# Antibody Fv mutations against a Copia-like N-terminal domain

The target was the retrotransposon Copia-like N-terminal domain-containing protein of Marchantia polymorpha.

Target sequence: MGLAKMEIERFNGKGDFALWRQRMKAILVQMKISKTIDPEAKHAESITAEDKAEMNELAYSTIGLYLGDKVLREVANEKTAIGVWAKL

Starting Fv, numbered sequentially along each chain: VH: QVQLVQSGAEVKKPGASVKVSCKASGYTYTVDLDSWVRQAPGQGIEWMGWIFLSPSITNYAQKVQGRVTMTTDRSTSTAYMDLRSLRSDDTAVYYCARMGVTEDGDIVSLFDVDVWGQGTTVTVSS VL: DVVMTQSPLSLPVTLGQPASISCRSSQSLLNINGINYLNWFQQRPGQSPRRLIYKATKTDSGVPDRFSGSGSGTDFTLKISRVEAEDVGFYYCMQDLYLTTTFGGGTKVEIK

Co-folded model of the target and the binder:
Amino acid sequence: MGLAKMEIERFNGKGDFALWRQRMKAILVQMKISKTIDPEAKHAESITAEDKAEMNELAYSTIGLYLGDKVLREVANEKTAIGVWAKL
Amino acid sequence: QVQLVQSGAEVKKPGASVKVSCKASGYTYTVDLDSWVRQAPGQGIEWMGWIFLSPSITNYAQKVQGRVTMTTDRSTSTAYMDLRSLRSDDTAVYYCARMGVTEDGDIVSLFDVDVWGQGTTVTVSS
Amino acid sequence: DVVMTQSPLSLPVTLGQPASISCRSSQSLLNINGINYLNWFQQRPGQSPRRLIYKATKTDSGVPDRFSGSGSGTDFTLKISRVEAEDVGFYYCMQDLYLTTTFGGGTKVEIK
């Protein structure tokens, strides 16, 4: 099973949030960065602090692409992927 | 518009290594990735692997697993494909493709193939 | 991996006549949004591949109107409404629903 593409409508505060959240998580899983939004996740010992920061930046940027401007403003103070994910 | 420029042709002997570069000019997103394929003379097109520009998360085709290393330099928007222990059947034109973000209104698509490099001919001969 | 099967492997054509190339995938290329991630590439002799069609039916920039794509799920068709001499070469379908992209074996189009 390879990494599958999804086209997702930006979440603007309306519509089926649970479905959007499920699809967004599926994207992050397929990108191999879903640990960035899981507070219970443990990274392999070979993963450096820099790698973790880069994974967080990628997840943060990816989630942001799928948020409408109003929702982006509501999470603007969050600086991590897990922070944005939790506040939603 | 994004353009991809690959490094020049290489002639190598069996057992050597080759490193092909692929530099994007124009705008790129942090979620872009680079995909590599090759085409041997008179043959079809074979996928080799992909890599995110940052972080260096990769996925390699099983046929080249263990012989290939893909890396990136995010500051120059450049991806690299290093193929080791070359064999004569590695003779091919190697292409990079940049997969990026496309938007259609509020619909967002990741990893659409938009741009191909011009190709890099690698010849492996005794 | 998704296996892509093209037919025919060789397609001799007469100038000015239509041509049709079939591509079948081992699994559906339709994503959850109803979008088919199937591409068609043209490779003229001695040249790099050039994308003609993306998302099964959308014509890439600068591609002549005589090229069209159709199909959904696992069965796709590239049509050339009137073949011109410049259309000689190889044609490949490619799926990019998955980032592990796979290509059909190619169809050689040649003038009879």
């Amino acid at each position: 099973m390879g990494l599958a593409k999804m086209e997702i409508e930006r979440f603007n505060g309306k519509g089926d949030f649970a479905l959007w959240r499920q699809r967004m998580k599926a994207i992050l899983v397929q990108m191999k960065i879903s640990k960035t939004i899981d507070p219970e996740a443990k990274h392999a010992e070979s993963i450096t602090a820099e790698d973790k920061a880069e994974m967080n930046e990628l997840a943060y940027s990816t989630i942001g692409l799928y948020l409408g401007d109003k929702v982006l403003r509501e999470v603007a103070n969050e600086k991590t992927a897990i922070g944005v994910w939790a506040k939603l | 518009q994004v353009q991809l420029v690959q490094s020049g042709a290489e002639v190598k002997k069996p057992g050597a290594s080759v490193k092909v570069s692929c530099k994007a000019s124009g705008y790129t997103y942090t979620v872009d990735l680079d995909s590599w394929v090759r085409q041997a003379p008179g043959q079809g097109i074979e996928w080799m692997g992909w890599i995110f520009l940052s972080p260096s998360i990769t996925n390699y085709a099983q046929k080249v697993q263990g012989r290939v290393t893909m890396t990136t330099d995010r500051s120059t928007s450049t991806a690299y494909m290093d193929l080791r222990s070359l064999r004569s059947d590695d003779t091919a034109v190697y292409y990079c493709a940049r997969m990026g973000v496309t938007e259609d209104g509020d619909i967002v698509s990741l990893f659409d193939v938009d741009v191909w490099g011009q190709g890099t001919t690698v010849t492996v001969s005794s | 991996d998704v296996v892509m099967t093209q037919s025919p492997l060789s397609l001799p054509v007469t100038l000015g006549q239509p041509a049709s190339i079939s591509c079948r995938s081992s699994q559906s290329l339709l994503n959850i949004n109803g979008i088919n991630y199937l591409n068609w590439f043209q490779q003229r002799p001695g040249q790099s591949p050039r994308r003609l069609i993306y998302k099964a039916t959308k014509t890439d920039s600068g591609v002549p109107d005589r090229f069209s794509g159709s199909g959904s799920g696992t069965d796709f068709t590239l049509k050339i409404s009137r073949v011109e001499a410049e259309d000689v070469g190889f044609y490949y379908c490619m799926q990019d629903l998955y980032l592990t992209t796979t290509f059909g074996g190619g169809t050689k189009v040649e003038i009879k």

All structures and binding outcomes described here were predicted computationally, not measured.

## VH leucine 110 to tyrosine; VL asparagine 31 to histidine and leucine 97 to glycine

In the starting design, the initial template, VH Leu110 lay against target Tyr66. VL Asn31 grazed target residues 5–7, and VL Leu97 formed a backbone hydrogen bond with target Lys5. Predicted affinity fell sharply, and the template was kept. The variant could not be placed reliably, so contacts offered no explanation.

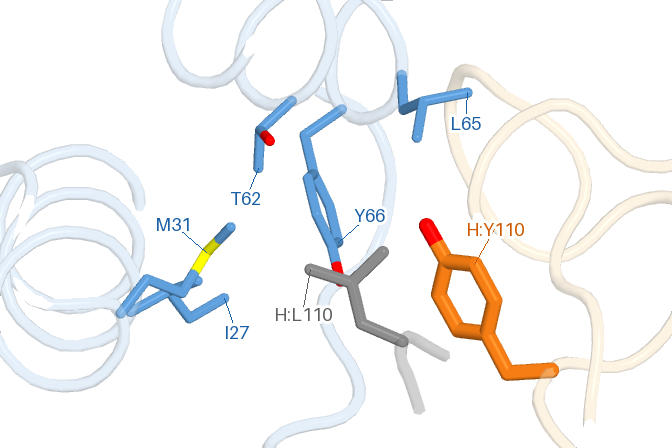
VH leucine 110 to tyrosine, overlaid on the template's pose near target Met31 and Tyr66, with the old side chain gray, the new orange and the target blue. These views use one predicted model apiece and draw its polar contacts as dashes; some don't hold up in repeat predictions, and the text doesn't count them.

## VH isoleucine 107 to leucine and leucine 110 to isoleucine; VL isoleucine 35 to aspartate

VH Ile107 touched target Glu7 and Glu9, VH Leu110 met Tyr66, and VL Ile35 met Glu7. Predicted affinity hardly moved, and the template stayed. Leu107 retained only Glu9, Ile110 added target Met6, and Asp35 brought like charge near Glu7. Gains and losses may have cancelled.

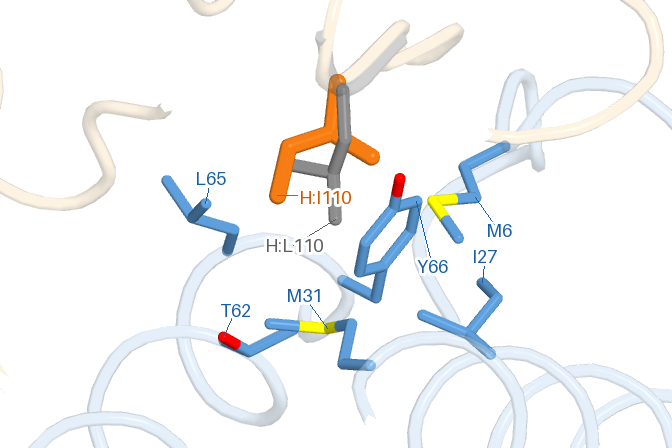
VH leucine 110 to isoleucine near target Met6 and Tyr66.

## VH glutamate 103 to aspartate, valine 108 to isoleucine and aspartate 112 to glutamine

Glu103 and Asp112 formed salt bridges with target Arg10 and Lys5, respectively. Val108 touched target Arg10 and Tyr66, its backbone hydrogen-bonding to Ile8 and Tyr66. The combination was computed to be unfavorable and was dropped. Without a dependable pose, the cause remained unclear.

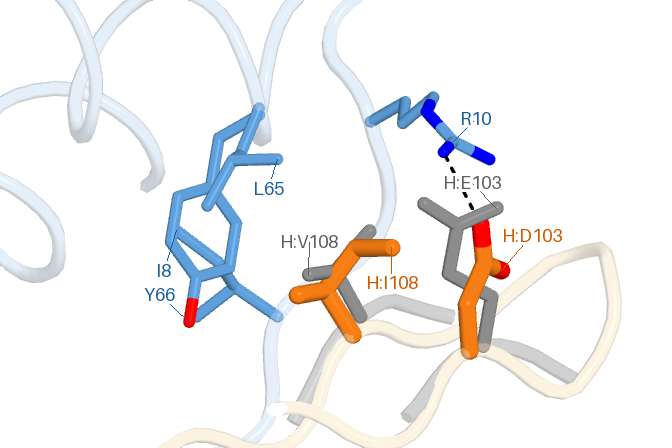
VH valine 108 to isoleucine and glutamate 103 to aspartate near target Arg10 and Tyr66.

## VH isoleucine 57 to valine

Ile57 rested against target Lys32. Predicted affinity was essentially unchanged, and the template stood. Val57 kept that contact and added target Met55, suggesting that the extra methyl group was dispensable.

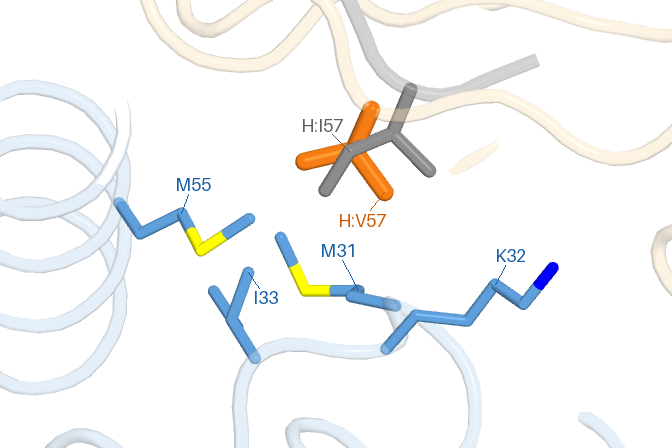
VH isoleucine 57 to valine near target Lys32 and Met55.

## VH proline 55 to alanine and serine 109 to threonine; VL tyrosine 98 to phenylalanine

VH Pro55 contacted target Glu54, Met55 and Leu58, VH Ser109 hydrogen-bonded to Glu7, and VL Tyr98 covered target residues 2–4. Predicted affinity rose, and this variant became the template. Ala55 retained only Glu54, Thr109 touched Glu7 without the hydrogen bond, and Phe98 also reached target Met1. A less polar ring may have suited the hydrophobic N-terminus, though no mutation was isolated.

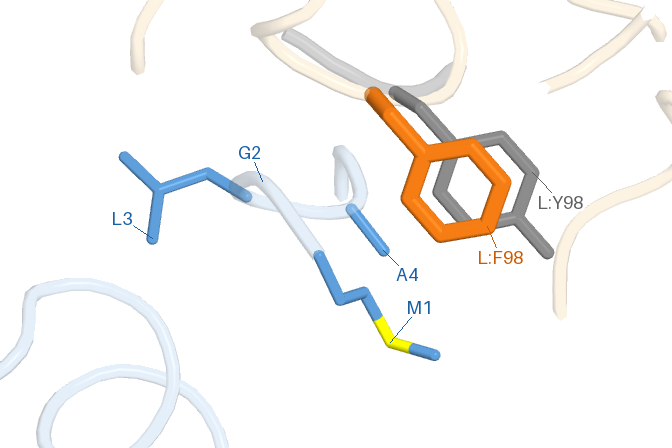
VL tyrosine 98 to phenylalanine beside target Met1, Gly2, Leu3 and Ala4.

## VH phenylalanine 52 to tyrosine and phenylalanine 111 to asparagine; VL tyrosine 37 to phenylalanine

VH Phe52 touched target Met31 and Leu58. VH Phe111 met Met31 and hydrogen-bonded through its backbone to target Lys5, against which VL Tyr37 lay. The mutations were predicted to diminish binding and were discarded. Tyr52 and Phe37 kept their partners, Phe37 adding Glu7, but Asn111 only brushed Lys5. Removing that ring from Met31 was a plausible cause, as was a lost salt bridge between VH Asp106 and target Arg10.

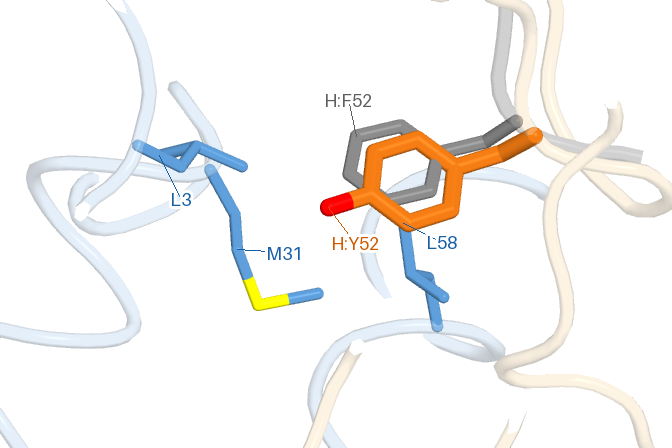
VH phenylalanine 52 to tyrosine near target Met31 and Leu58.

## VH threonine 30 to arginine, serine 56 to valine and asparagine 59 to tyrosine

Thr30 touched target Leu58 and Ser61, the Ser56 backbone hydrogen-bonded to Glu54, and Asn59 skimmed Lys32. Predicted affinity was lower, so the template remained. Arg30 exchanged Leu58 for Glu57, and Tyr59 added nothing. Backbone hydrogen bonds from VH residues 56 and 58 to target Glu54 and Lys32 disappeared, suggesting a poorer fit of CDR-H2.

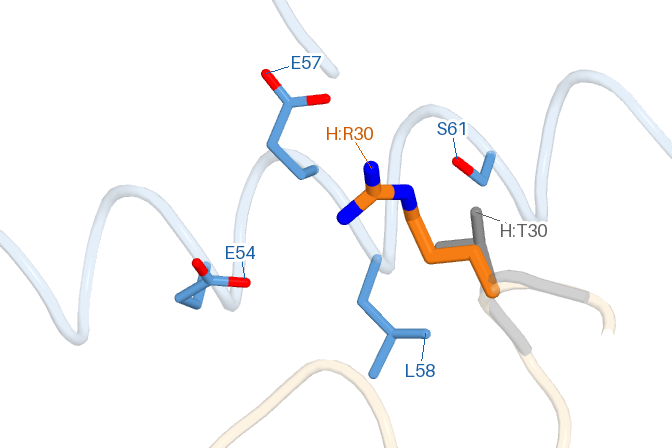
VH threonine 30 to arginine near target Glu57, Leu58 and Ser61.

## VH isoleucine 107 to lysine and aspartate 112 to leucine; VL asparagine 33 to glutamate

VH Ile107 contacted target Glu7 and Glu9, VH Asp112 now only grazed Lys5, and VL Asn33 hydrogen-bonded to the Glu7 backbone. Together the mutations were predicted to boost binding, giving a new template. Lys107 kept both glutamate contacts, Leu112 stayed marginal, and Glu33 lay against target Met6. Positive charge between acidic residues may have helped, although no salt bridge appeared there and the contributions were not separated.

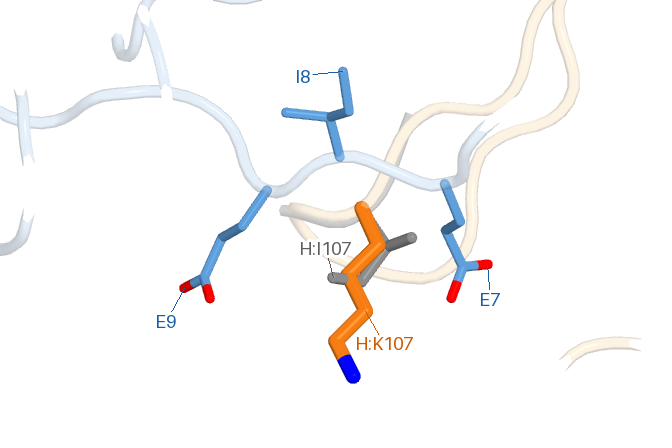
VH isoleucine 107 to lysine near target Glu7 and Glu9.

## VL glutamate 33 to lysine

Glu33 had been touching target Met6. Predicted affinity fell steeply, and glutamate was retained. Lys33 sat near target Arg23, and the salt bridge between VH Asp106 and target Arg10 vanished. Repulsion from Arg23 probably disturbed the wider interface.

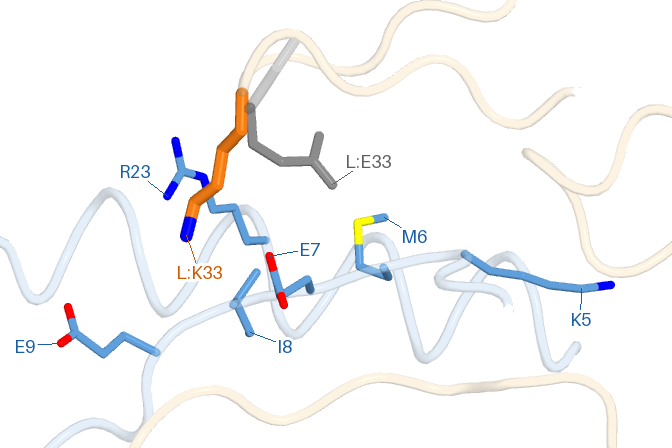
VL glutamate 33 to lysine near target Met6 and Arg23.

## VH aspartate 106 to glutamine

Asp106 formed a salt bridge and a backbone hydrogen bond with target Arg10, while lying near the like charge of Glu9. The mutation was computed to be strongly unfavorable and was rejected. Gln106 kept the backbone bond and touched Glu9 but lost the salt bridge, which apparently outweighed any relief from repulsion.

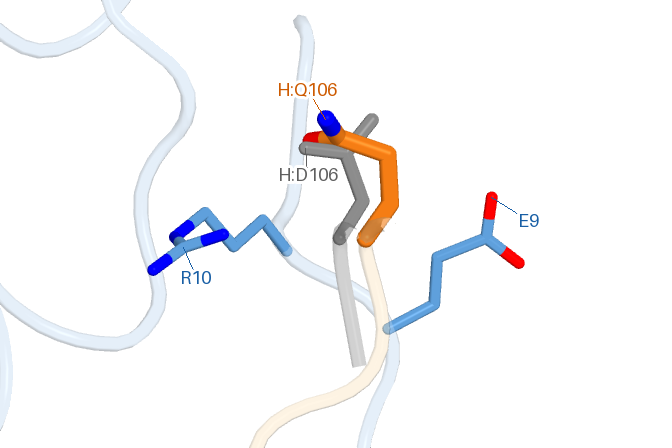
VH aspartate 106 to glutamine beside target Glu9 and Arg10.

## VH valine 31 to isoleucine and serine 54 to lysine; VL isoleucine 32 to threonine

VH Val31 nestled against target Leu58, Ser61, Thr62 and Leu65. VH Ser54 brushed Glu54 and Leu58, and VL Ile32 had no consistent partner. Predicted affinity fell, leaving the template in place. Ile31 kept the same neighbors, Lys54 and Thr32 gained none, and VH Thr30 lost target Leu58. These small shifts did not clearly explain the result.

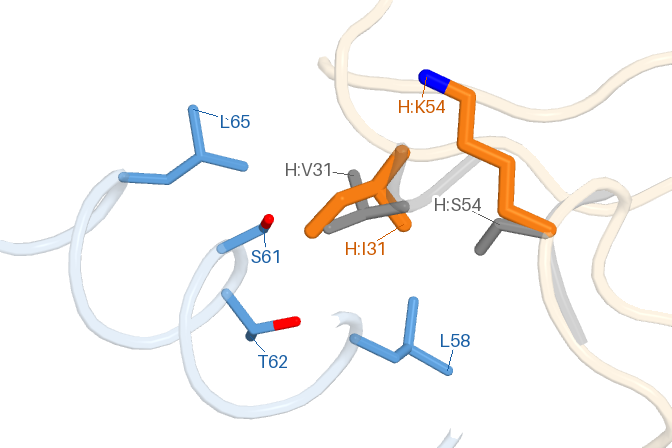
VH valine 31 to isoleucine and serine 54 to lysine, with target Leu58, Ser61, Thr62 and Leu65.

## VH aspartate 106 to histidine

Asp106 paired with target Arg10 through both backbone and side chain. Predicted affinity was much lower with histidine, so aspartate stayed. His106 kept the backbone bond, but the salt bridge disappeared, as did the hydrogen bond from VH Gly105 to Arg10. As with glutamine, the missing negative charge was the likely cause.

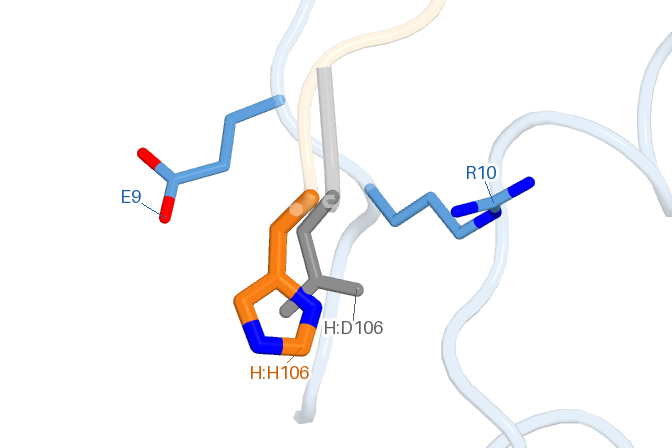
VH aspartate 106 to histidine beside target Glu9 and Arg10.

## VH leucine 112 to isoleucine; VL asparagine 31 to phenylalanine and phenylalanine 98 to leucine

VH Leu112 skimmed target Lys5, VL Asn31 hydrogen-bonded to the Lys5 backbone, and VL Phe98 covered target residues 2–4. This set was predicted to diminish binding and was not adopted. Ile112 remained peripheral, Phe31 traded the hydrogen bond for contact with target Met6, and Leu98 made only glancing contacts. VL Leu97 also lost its backbone bond to Lys5, suggesting a looser hold on the N-terminal segment.

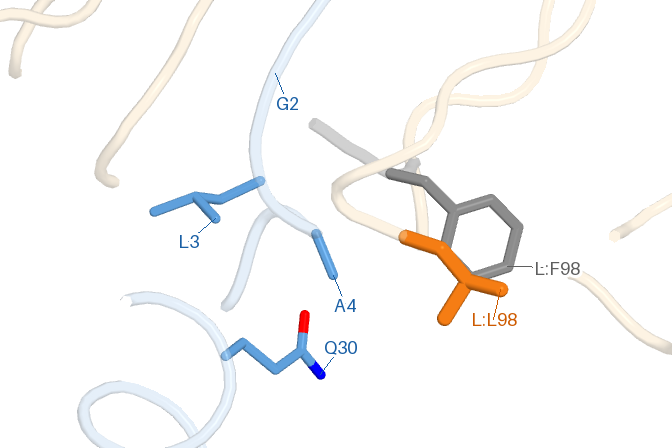
VL phenylalanine 98 to leucine near target Gly2, Leu3 and Ala4.

## VH tyrosine 29 to tryptophan, leucine 110 to tryptophan and phenylalanine 111 to tyrosine

Tyr29 touched target Leu65 and Leu110 touched Tyr66. Phe111 met target Lys5 and Met31, its backbone hydrogen-bonding to Lys5. Predicted affinity was lower, and the template was kept. Trp110 reached target Met6 and Met31 and hydrogen-bonded to Tyr66, but Trp29 and Tyr111 had no lasting contacts. The bulky tryptophan at 110 may have displaced its neighbor.

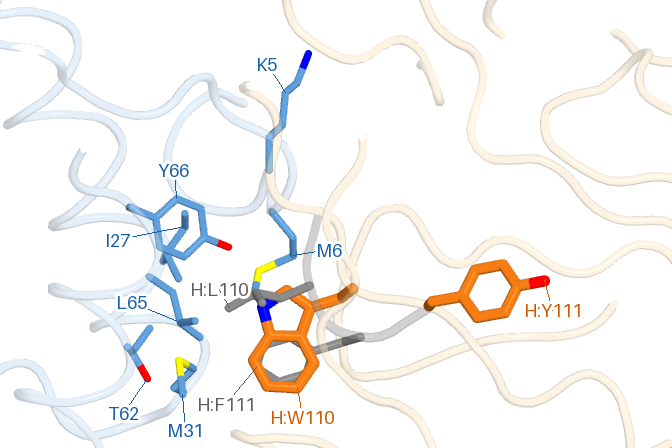
VH leucine 110 to tryptophan and phenylalanine 111 to tyrosine near target Lys5, Met6, Met31 and Tyr66.

## VH phenylalanine 52 to leucine, serine 56 to leucine and isoleucine 57 to threonine

Phe52 contacted target Met31 and Leu58, Ser56 grazed Glu54, and Ile57 met Lys32. The combination was computed to be roughly neutral, and the template stood. Leu52 lost Met31, Thr57 kept Lys32, and Leu56 gained target Asp51 and Met55, perhaps compensating.

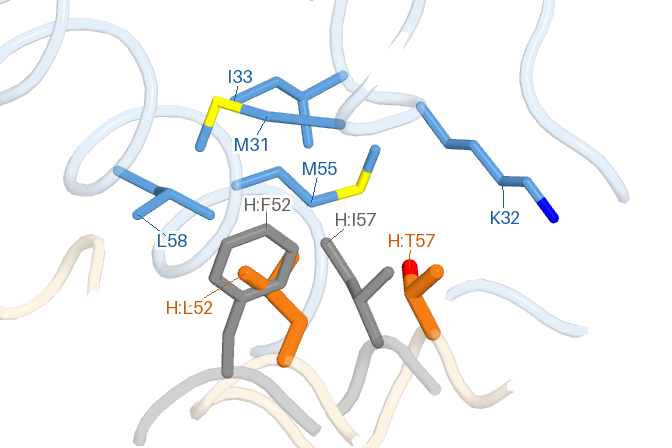
VH isoleucine 57 to threonine and phenylalanine 52 to leucine near target Met31, Lys32 and Leu58.

## VH phenylalanine 52 to valine and serine 54 to glycine; VL isoleucine 35 to valine

VH Phe52 lay against target Met31 and Leu58, VH Ser54 brushed Glu54 and Leu58, and VL Ile35 touched Glu7. Predicted affinity held about level, and the mutations were not carried forward. Val52 kept only Leu58, while Gly54 and Val35 made little contact. The ring at 52 therefore seemed dispensable.

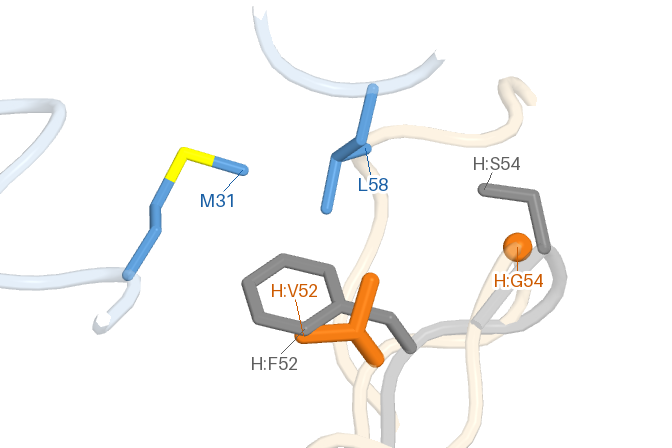
VH phenylalanine 52 to valine and serine 54 to glycine, with target Met31 and Leu58.

## VL tyrosine 37 to phenylalanine

Tyr37 rested against target Lys5 and hydrogen-bonded to the Glu7 backbone. Predicted affinity rose, and the variant became the template. Phe37 kept Lys5 but lost the hydrogen bond, while VL Glu33 gained contact with Glu7. Removing the hydroxyl may have let Glu33 settle closer. The earlier unfavorable trial containing Phe37 had involved a different template and accompanying mutations.

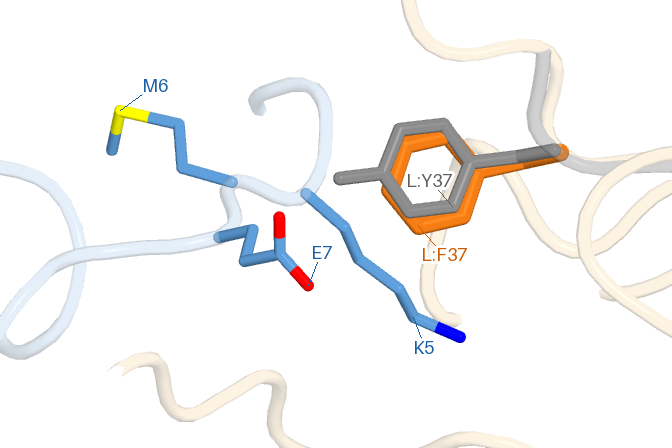
VL tyrosine 37 to phenylalanine near target Lys5, Met6 and Glu7.

## The resulting design and the target's preferences

That last template was the best design, with predicted affinity far higher than at the start and an interface modelled with moderate confidence. It carried VH Ala55, Lys107, Thr109 and Leu112, and VL Glu33, Phe37 and Phe98.

Final sequence: VH: QVQLVQSGAEVKKPGASVKVSCKASGYTYTVDLDSWVRQAPGQGIEWMGWIFLSASITNYAQKVQGRVTMTTDRSTSTAYMDLRSLRSDDTAVYYCARMGVTEDGDKVTLFLVDVWGQGTTVTVSS VL: DVVMTQSPLSLPVTLGQPASISCRSSQSLLNIEGINFLNWFQQRPGQSPRRLIYKATKTDSGVPDRFSGSGSGTDFTLKISRVEAEDVGFYYCMQDLFLTTTFGGGTKVEIK

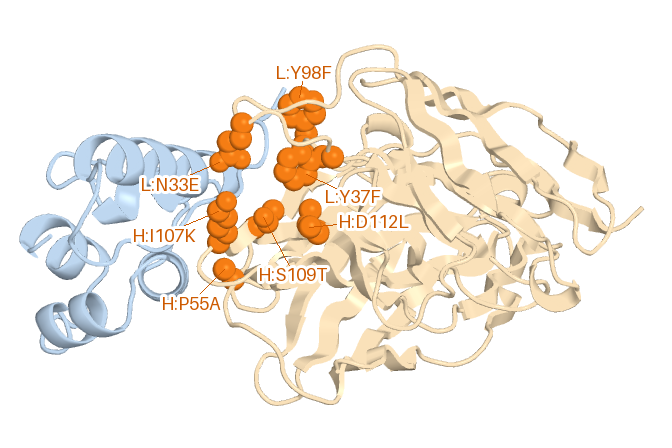
The final complex, with the target pale blue, the binder pale orange and side chains differing from the start as orange spheres.

The predictions favored a binder that held the target's extended N-terminal segment through backbone hydrogen bonds: from VH residues 105 and 106 to Arg10, from VH 108 to Ile8, and from VH 111 and VL 96 and 97 to Lys5. The clearest side-chain preferences were aspartate at VH 106, facing target Arg10, and glutamate over lysine at VL 33, which in the final model formed a salt bridge with target Arg23. Phenylalanine was favored over tyrosine at VL 37, beside target Lys5.

Evidence from combined mutations also pointed to phenylalanine at VL 98 and VH 111, lysine at VH 107, and a medium aliphatic residue at VH 110. VH residues 29–31 covered the target helix around Leu58 and Leu65, while VH 52 and 57 tolerated smaller side chains. The predictions argued most strongly against removing the negative charge at VH 106 or placing positive charge at VL 33, and more tentatively against large aromatics at VH 110 or replacing VL Asn31.